# Side-chain changes in a nanobody against an archaeal THAP4-like β-barrel

The target was an archaeal THAP4-like heme-binding β-barrel domain-containing protein, possibly represented by a single domain. The site comprised β-strands rich in aromatic and aliphatic residues, together with loops and a helical segment bearing both charged and hydrophobic side chains.

Target sequence: MPSDSPLDAWKFLVGEWRGTSEGQFGEKGEIENVAVFSLEPSERFLMAVGEAWCEGRMLNKSVSLMFYDRGEGKMKRKTFFSYGFVNQEIEYARTADEVRFEITMEPLPKEFAGTRWRSFLRRISDVEIATGLETAGPDGAFKPYGETILTKRA

Starting nanobody (VHH) sequence: QVQLVESGGGLVQAGDSLRVSCAGSGFTFSNYIMGWFRQAPGKEREFVASILTDGRTNYADSVRGRFTISRDNAESMMYLQMNSLKPEDTAVYYCAARFPGFPFFGFGGKPAYWGQGTQVTVSS

Backbone model:
């Protein structure tokens, strides 16, 4: 197949990205988020290793794969977290600069029963991206859960 | 409905020991980072101790070596054993719970669930 896969728009991510978020549990100062993206040799999977750090201590780690499922015509992402959760993400909307996913958590925490979760990945520029989460309860109205800006290391 | 209920506070003498407890309900306790905070009169709430889902612990410098945090996931309980208590430890002690969030997005820092607090008073 030609190189016109929707994944091609995201290959600019290869490299190291950093951003900060607010600490709330004895984390003095900000949590530093680090994401390192790479392509495996077939260029069909965009891999990422994510880490959250505070005061020199790693709080958590993740490994993900993002790819285009030709059979379903959708972008997909699967993420394994060091604390044992797995997210499966399936595109529900896409533009030139943004992909939005519906999330299935495994396992689904019992307090999240009846809730739905969505994420987005947005290109602001070749060196700045936004990513975030939304959640909806029984009323079906999605509300922002959080957002992080990541900047590519020069 | 998520609830956190502290118990075990009271009035003790300097040098005494006391154990406070936090009962969690309405969530999968083992999936949460648990913590203790305290607020003394006229001061801002401050971190005391936390325990991660894998059992790793962190302590404020002012309590390290005197306080021990632990959890019992089967009973959905968290504990704070406070030894060698000082008048400076007088505070309302709050239980807190945080979902670990989604790595590299930083969302694990979203507001925790909080208990109503239990008073610990250490007289000299």
């Amino acid at each position: 197949m030609p190189s016109d896969s929707p994944l091609d728009a995201w290959k600019f991510l290869v490299g190291e990205w950093r951003g900060t978020s607010e600490g709330q549990f004895g984390e003095k100062g900000e949590i530093e988020n680090v994401a390192v993206f790479s392509l495996e040799p077939s260029e069909r999977f965009l891999m990422a290793v994510g880490e959250a750090w505070c005061e020199g201590r790693m709080l958590n780690k993740s490994v993900s794969l993002m790819f285009y499922d030709r059979g379903e015509g959708k972008m997909k992402r699967k993420t394994f977290f060091s604390y044992g959760f797995v997210n499966q993400e399936i595109e529900y909307a896409r533009t030139a600069d943004e992909v939005r996913f519906e999330i299935t958590m495994e396992p689904l925490p019992k307090e999240f029963a009846g809730t739905r979760w969505r994420s987005f990945l947005r290109r602001i520029s070749d060196v700045e991206i936004a990513t975030g989460l939304e959640t909806a309860g029984p009323d079906g109205a999605f509300k922002p859960y959080g957002e992080t800006i990541l900047t590519k290391r020069a | 409905q998520v609830q956190l209920v502290e118990s075990g506070g009271g009035l003790v003498q300097a040098g005494d020991s006391l154990r406070v407890s936090c009962a969690g309900s309405g969530f999968t306790f083992s999936n949460y980072i648990m913590g203790w905070f305290r607020q003394a009169p006229g001061k801002e709430r401050e971190f005391v101790a936390s325990i991660l889902t894998d059992g790793r612990t962190n302590y404020a410098d002012s309590v390290r070596g005197r306080f021990t945090i632990s959890r019992d996931n089967a009973e959905s309980m968290m504990y704070l054993q406070m030894n060698s208590l000082k008048p400076e430890d007088t505070a309302v002690y709050y239980c807190a719970a945080r979902f670990p969030g989604f790595p590299f997005f930083g969302f694990g820092g979203k507001p925790a669930y909080w208990g109503q607090g239990t008073q610990v008073t250490v007289s000299s």

All structures and effects on binding were computed, not measured. Residues are numbered sequentially along each chain, rather than by an antibody scheme. Each candidate was made from and compared with the best design so far, termed the template.

## 1. N58S and G109T

Combining N58S in CDR2 with G109T in CDR3 left the ranking about level, and neither was kept. Ser58 rested against target Arg57 without the hydrogen bond of Asn58, while position 109 stayed peripheral. That bond therefore appeared dispensable.

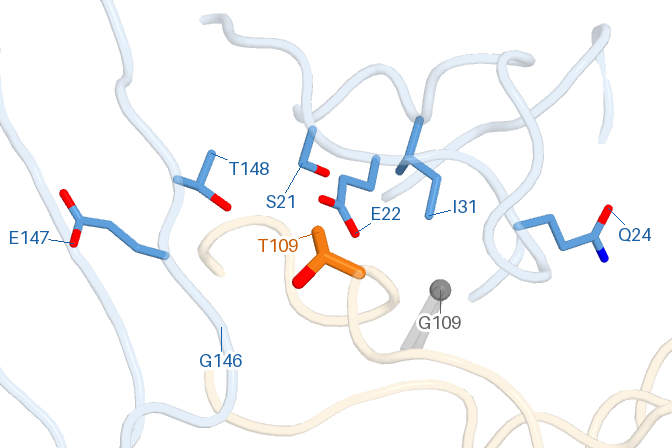
G109T is shown near target Glu22 and Gln24, with the old residue in gray, the new in orange and target residues in blue. These views use one predicted model apiece and draw its polar contacts as dashes; the description keeps to bonds found in a majority of the models.

## 2. F105Y and F107K

The CDR3 changes F105Y and F107K were predicted to be harmless together but were not adopted. Tyr105 left target Thr131 for Ile31, Ala52 and Leu59, and its backbone bonded to target Ser21 and Asn33. Lys107 traded packing against target Leu133, Tyr145 and Gly146 for contact with Ser21 and a backbone bond to Glu147. Gains and losses may have cancelled.

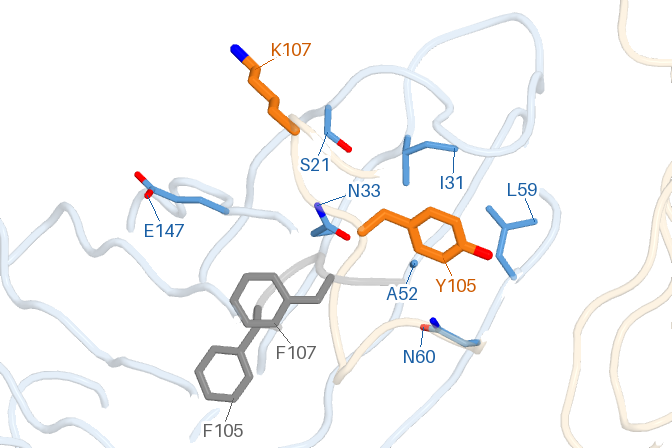
F105Y and F107K are shown near target Ser21, Asn33 and Glu147, with the old binder overlaid on the new pose.

## 3. R56E and F102W

With R56E in CDR2 and F102W in CDR3, the candidate ranked alongside the template, which was retained. Glu56 removed a positive charge near target Arg57 but found no stable partner, and the larger Trp102 additionally reached target Tyr145. Loss of the salt bridge between binder Arg98 and target Glu27 may have offset any benefit.

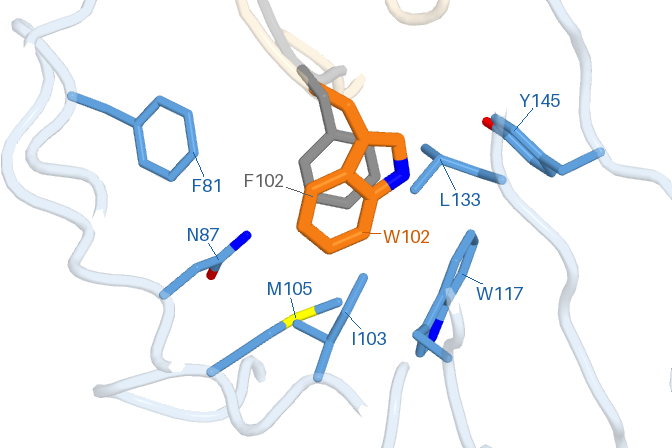
F102W is shown among target Met105, Trp117, Leu133 and Tyr145.

## 4. P100E and F104Y

P100E and F104Y, both in CDR3, were computed to be neutral as a pair and were set aside. Glu100 preserved contact with target Tyr83. Tyr104 moved from target Ala35 and Gly50 to Thr79, Phe81 and Leu133 and hydrogen-bonded to Glu89, apparently an even exchange.

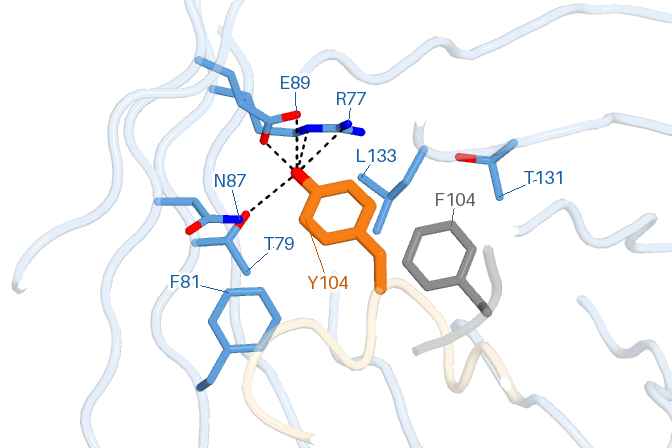
F104Y is shown near target Thr79, Phe81 and Glu89, with the old binder overlaid on the new pose.

## 5. N31Q and F99T

The candidate carrying N31Q in CDR1 and F99T in CDR3 ranked far lower and was discarded. No reliable binding pose emerged. In the template, both positions touched target Phe85, and Phe99 also met target Pro109 and Phe112. A small, polar threonine would plausibly cover this hydrophobic patch poorly, although the changes were not separated.

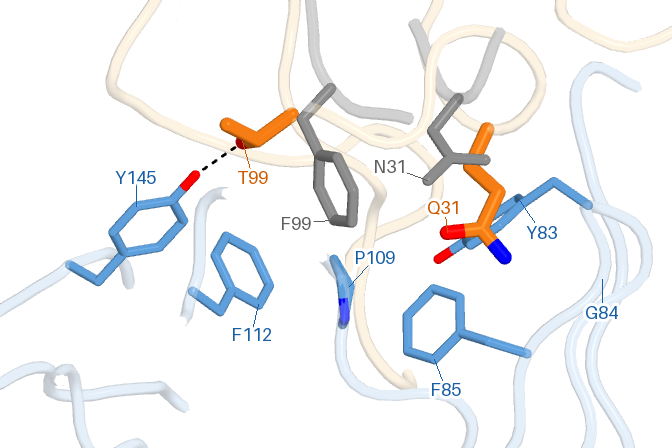
F99T and N31Q are shown with target Phe85, Pro109 and Phe112.

## 6. T53Y and F105Y

T53Y in CDR2 and F105Y in CDR3 gave a candidate predicted to bind better, which became the template. Whereas Thr53 had only grazed target Tyr83, Tyr53 packed against target Tyr83 and Asn60 and hydrogen-bonded to Ser82 and the Leu59 backbone. Tyr105 exchanged target Thr131 for Arg77, Ser119 and Leu133, with hydrogen bonds to Glu89 and, through its backbone, Thr148. Hydroxyl-bearing rings may suit these partly polar surfaces, but neither change could be credited alone.

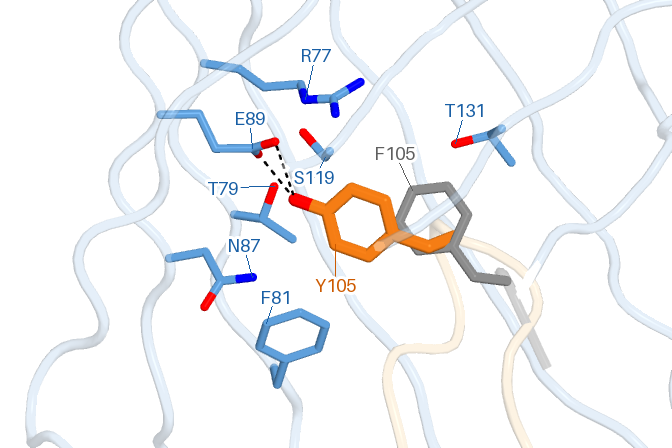
F105Y is shown with target Arg77, Glu89 and Ser119.

## 7. A97R

A97R, at the base of CDR3, was predicted to be very harmful and was rejected. Ala97 had made only marginal contact with target Phe25, and the arginine variant could not be placed with confidence. A long, charged side chain may have disturbed the footing of the loop.

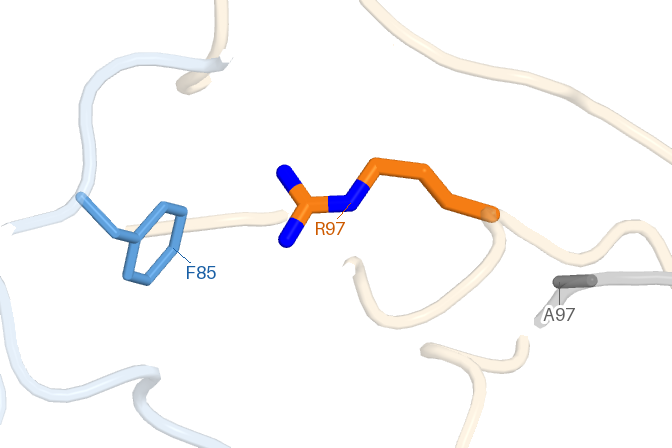
A97R is shown with target Phe85.

## 8. N58Y and F102Y

Pairing N58Y in CDR2 with F102Y in CDR3 lowered the ranking, so the template stood. Tyr58 retained contact with target Arg57. Tyr102 kept target Phe81 and Leu133 but lost Phe85, Met105 and Tyr145. Its hydroxyl may have been unwelcome in this nonpolar setting, though N58Y could also have contributed.

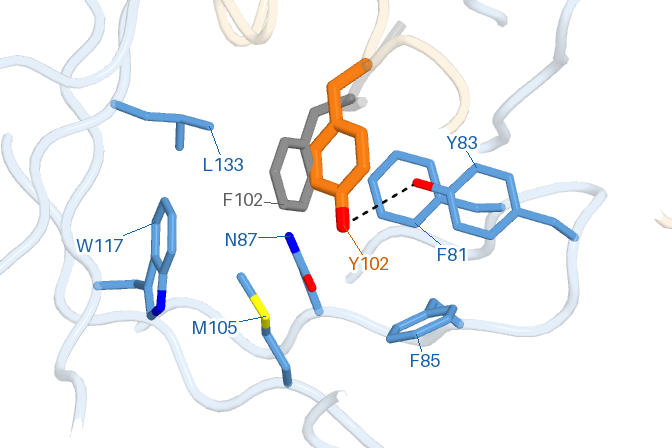
F102Y is shown among target Phe81, Phe85, Met105 and Leu133.

## 9. L52D and Y53L

The CDR2 pair L52D and Y53L was computed to be favorable and was carried forward. Leu52 had scarcely reached the target, whereas Asp52 packed against and hydrogen-bonded to target Tyr83. Leu53 gave up the tyrosine's hydrogen bonds and lay against target Tyr83 and Phe85. The pose shifted, moving binder Ile33 from target Phe25 to Tyr83. A hydrogen-bond acceptor beside a hydrophobic residue plausibly complemented both the hydroxyl and the ring of target Tyr83.

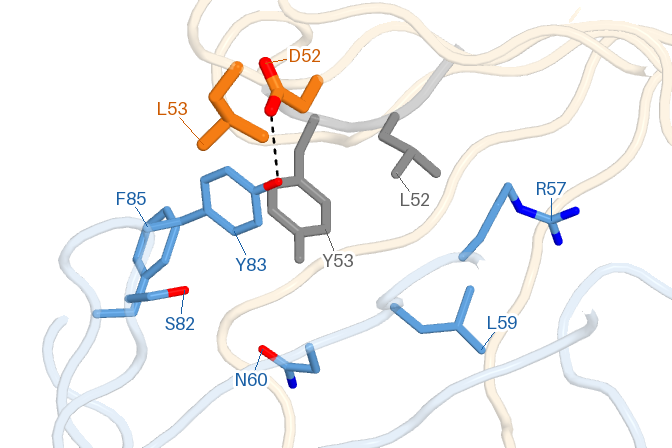
L52D and Y53L are shown near target Tyr83 and Phe85.

## 10. K110E

K110E reversed a CDR3 charge and was predicted to weaken binding, so lysine was kept. Lys110 had lain against target Tyr145, which Glu110 hardly reached. The longer, cationic side chain was probably the better partner for an aromatic ring.

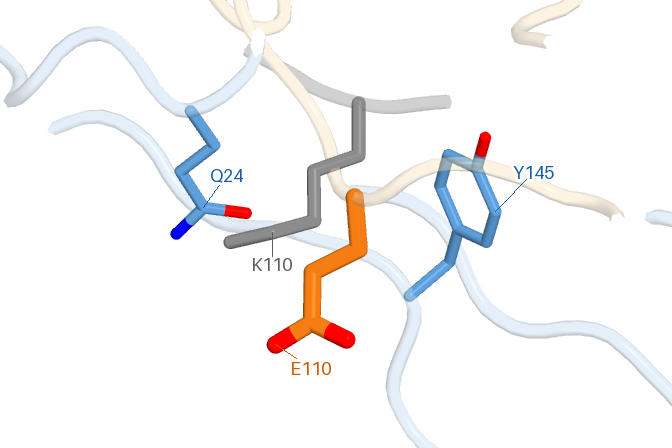
K110E is shown with target Gln24 and Tyr145.

## 11. F99L and P103L

Together, F99L and P103L in CDR3 were computed to be strongly unfavorable and were dropped. Leu99 touched target Phe112 and Tyr145 but lost Phe85 and Pro109, while Leu103 kept target Leu133 but lost Asn87. The pose shifted, and the bond from binder Asp52 to target Tyr83 disappeared. As in candidate 5, removing the Phe99 ring may have been costly, here perhaps compounded by the loss of proline's rigidity.

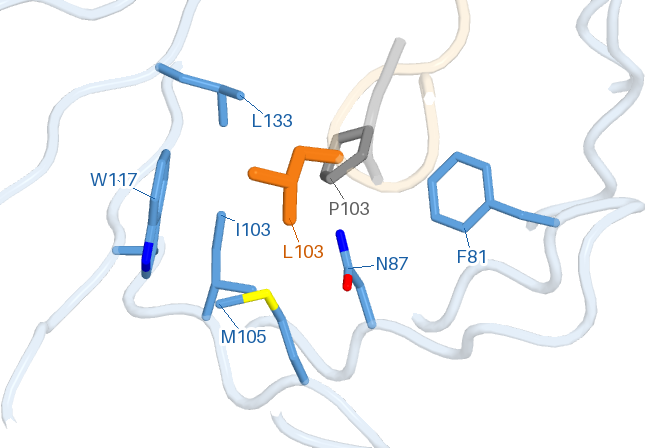
P103L is shown near target Phe81, Asn87 and Leu133.

## 12. P111L

With P111L alone in CDR3, the candidate ranked higher and became the template. Leu111 preserved the contact with target Tyr145 and added Trp117, suggesting that its longer reach covered more aromatic surface. Binder Ile33 also regained target Phe25, and binder Arg98 bonded to the backbone of target Gln24.

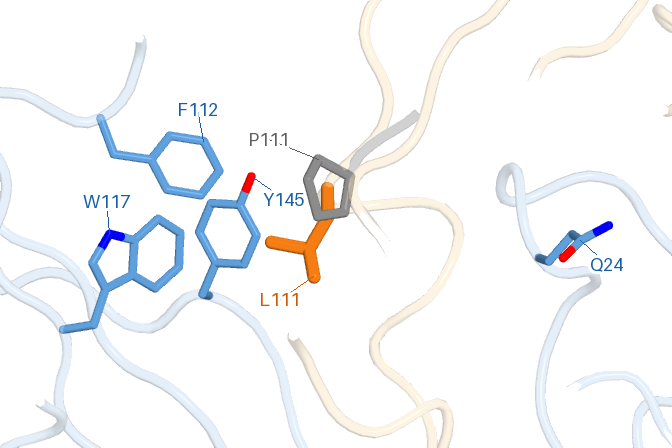
P111L is shown with target Trp117 and Tyr145.

## 13. M34N

The CDR1 change M34N produced a candidate predicted to bind far worse, which was not kept. Neither side chain made more than glancing contact with target Phe25, yet binder Ile33 lost its packing and Asp52 its hydrogen bond with target Tyr83. This position usually faces the nanobody core, where a polar residue could unsettle neighboring loops.

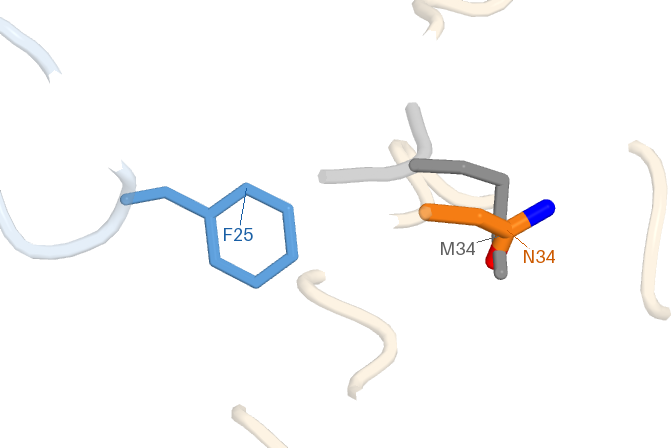
M34N is shown with target Phe25.

## 14. Y32R and S50N

Y32R in CDR1 with S50N in CDR2 ranked far below the template and was discarded. Arg32 replaced tyrosine's packing and hydrogen bond to target Glu111 with a salt bridge. Asn50 engaged target Phe25, which serine had only brushed, and bonded to its backbone. However, the pose shifted, breaking the bond from binder Asp52 to target Tyr83 and separating binder Leu53 from target Phe85. Such losses may have outweighed the new polar contacts.

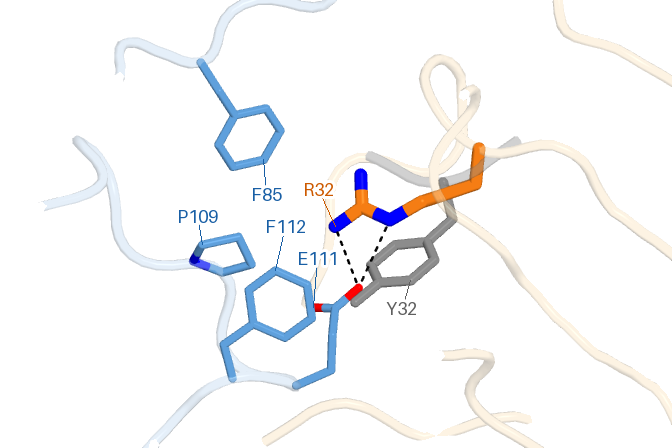
Y32R is shown near target Phe85 and Glu111.

## 15. N31M

N31M in CDR1 was predicted to be harmful and was not adopted. Met31 kept target Phe85 and added Pro107 and Pro109, so its own contacts did not explain the result. Elsewhere, binder Thr28 gained hydrogen bonds, but binder Val2, Ile33 and Arg98 lost interactions with target Glu111, Phe25 and Gln24, respectively, possibly at greater cost.

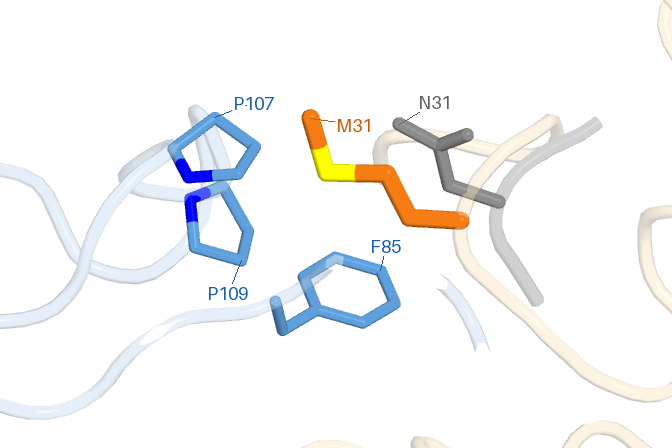
N31M is shown with target Phe85, Pro107 and Pro109.

## 16. N31M and G109I

Combining N31M with G109I in CDR3 also ranked lower, leaving the template unchanged. Met31 again reached the two target prolines, while Ile109, like glycine, remained peripheral in a shifted pose. The extra bulk evidently did not rescue N31M.

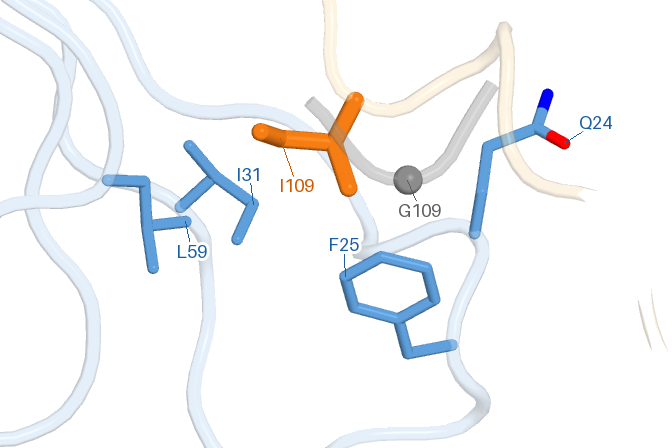
G109I is shown near target Gln24 and Phe25, with the old binder overlaid on the new pose.

## Final design and target preferences

Candidate 12 was the best overall, carrying L52D, T53L, F105Y and P111L relative to the start. It ranked far higher than the starting nanobody, and its interface was predicted with moderate confidence.

Final sequence: QVQLVESGGGLVQAGDSLRVSCAGSGFTFSNYIMGWFRQAPGKEREFVASIDLDGRTNYADSVRGRFTISRDNAESMMYLQMNSLKPEDTAVYYCAARFPGFPFYGFGGKLAYWGQGTQVTVSS

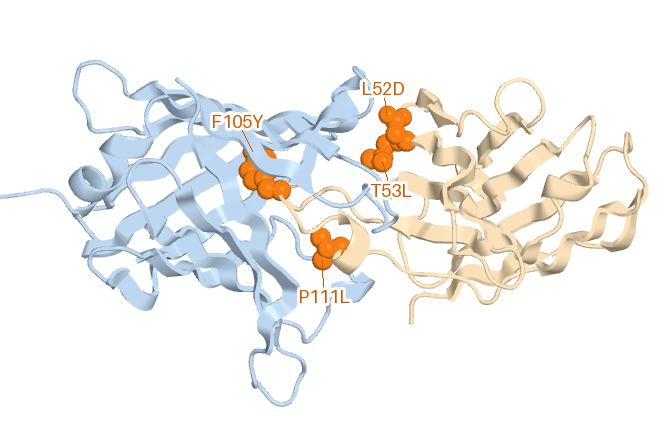
The final complex is shown with the target in pale blue, the binder in pale orange and the changed side chains as orange spheres.

The predictions favored a largely hydrophobic CDR3 spread over the barrel's nonpolar surfaces. Binder Phe99 covered target Phe85, Pro109 and Phe112, binder Phe102 met target Met105, Trp117 and Leu133, and binder Phe104, Tyr105 and Phe107 lined the strands. Lysine at binder position 110 and leucine at 111, both against target Tyr145, were each supported by a single change. In CDR2, the predictions favored an acceptor at 52 paired with a hydrophobic residue at 53, around target Tyr83. Binder Tyr32 held target Glu111, while binder Ile33, Phe37 and Arg98 gathered around target Phe25.

The predictions disfavored arginine at binder position 97, asparagine at 34, glutamate at 110 and methionine at 31. Paired changes also argued, less directly, against replacing Phe99, or introducing tyrosine at 102 or arginine at 32. Added contacts alone did not ensure better predicted binding, particularly when existing ones around target Tyr83 or Phe25 were lost.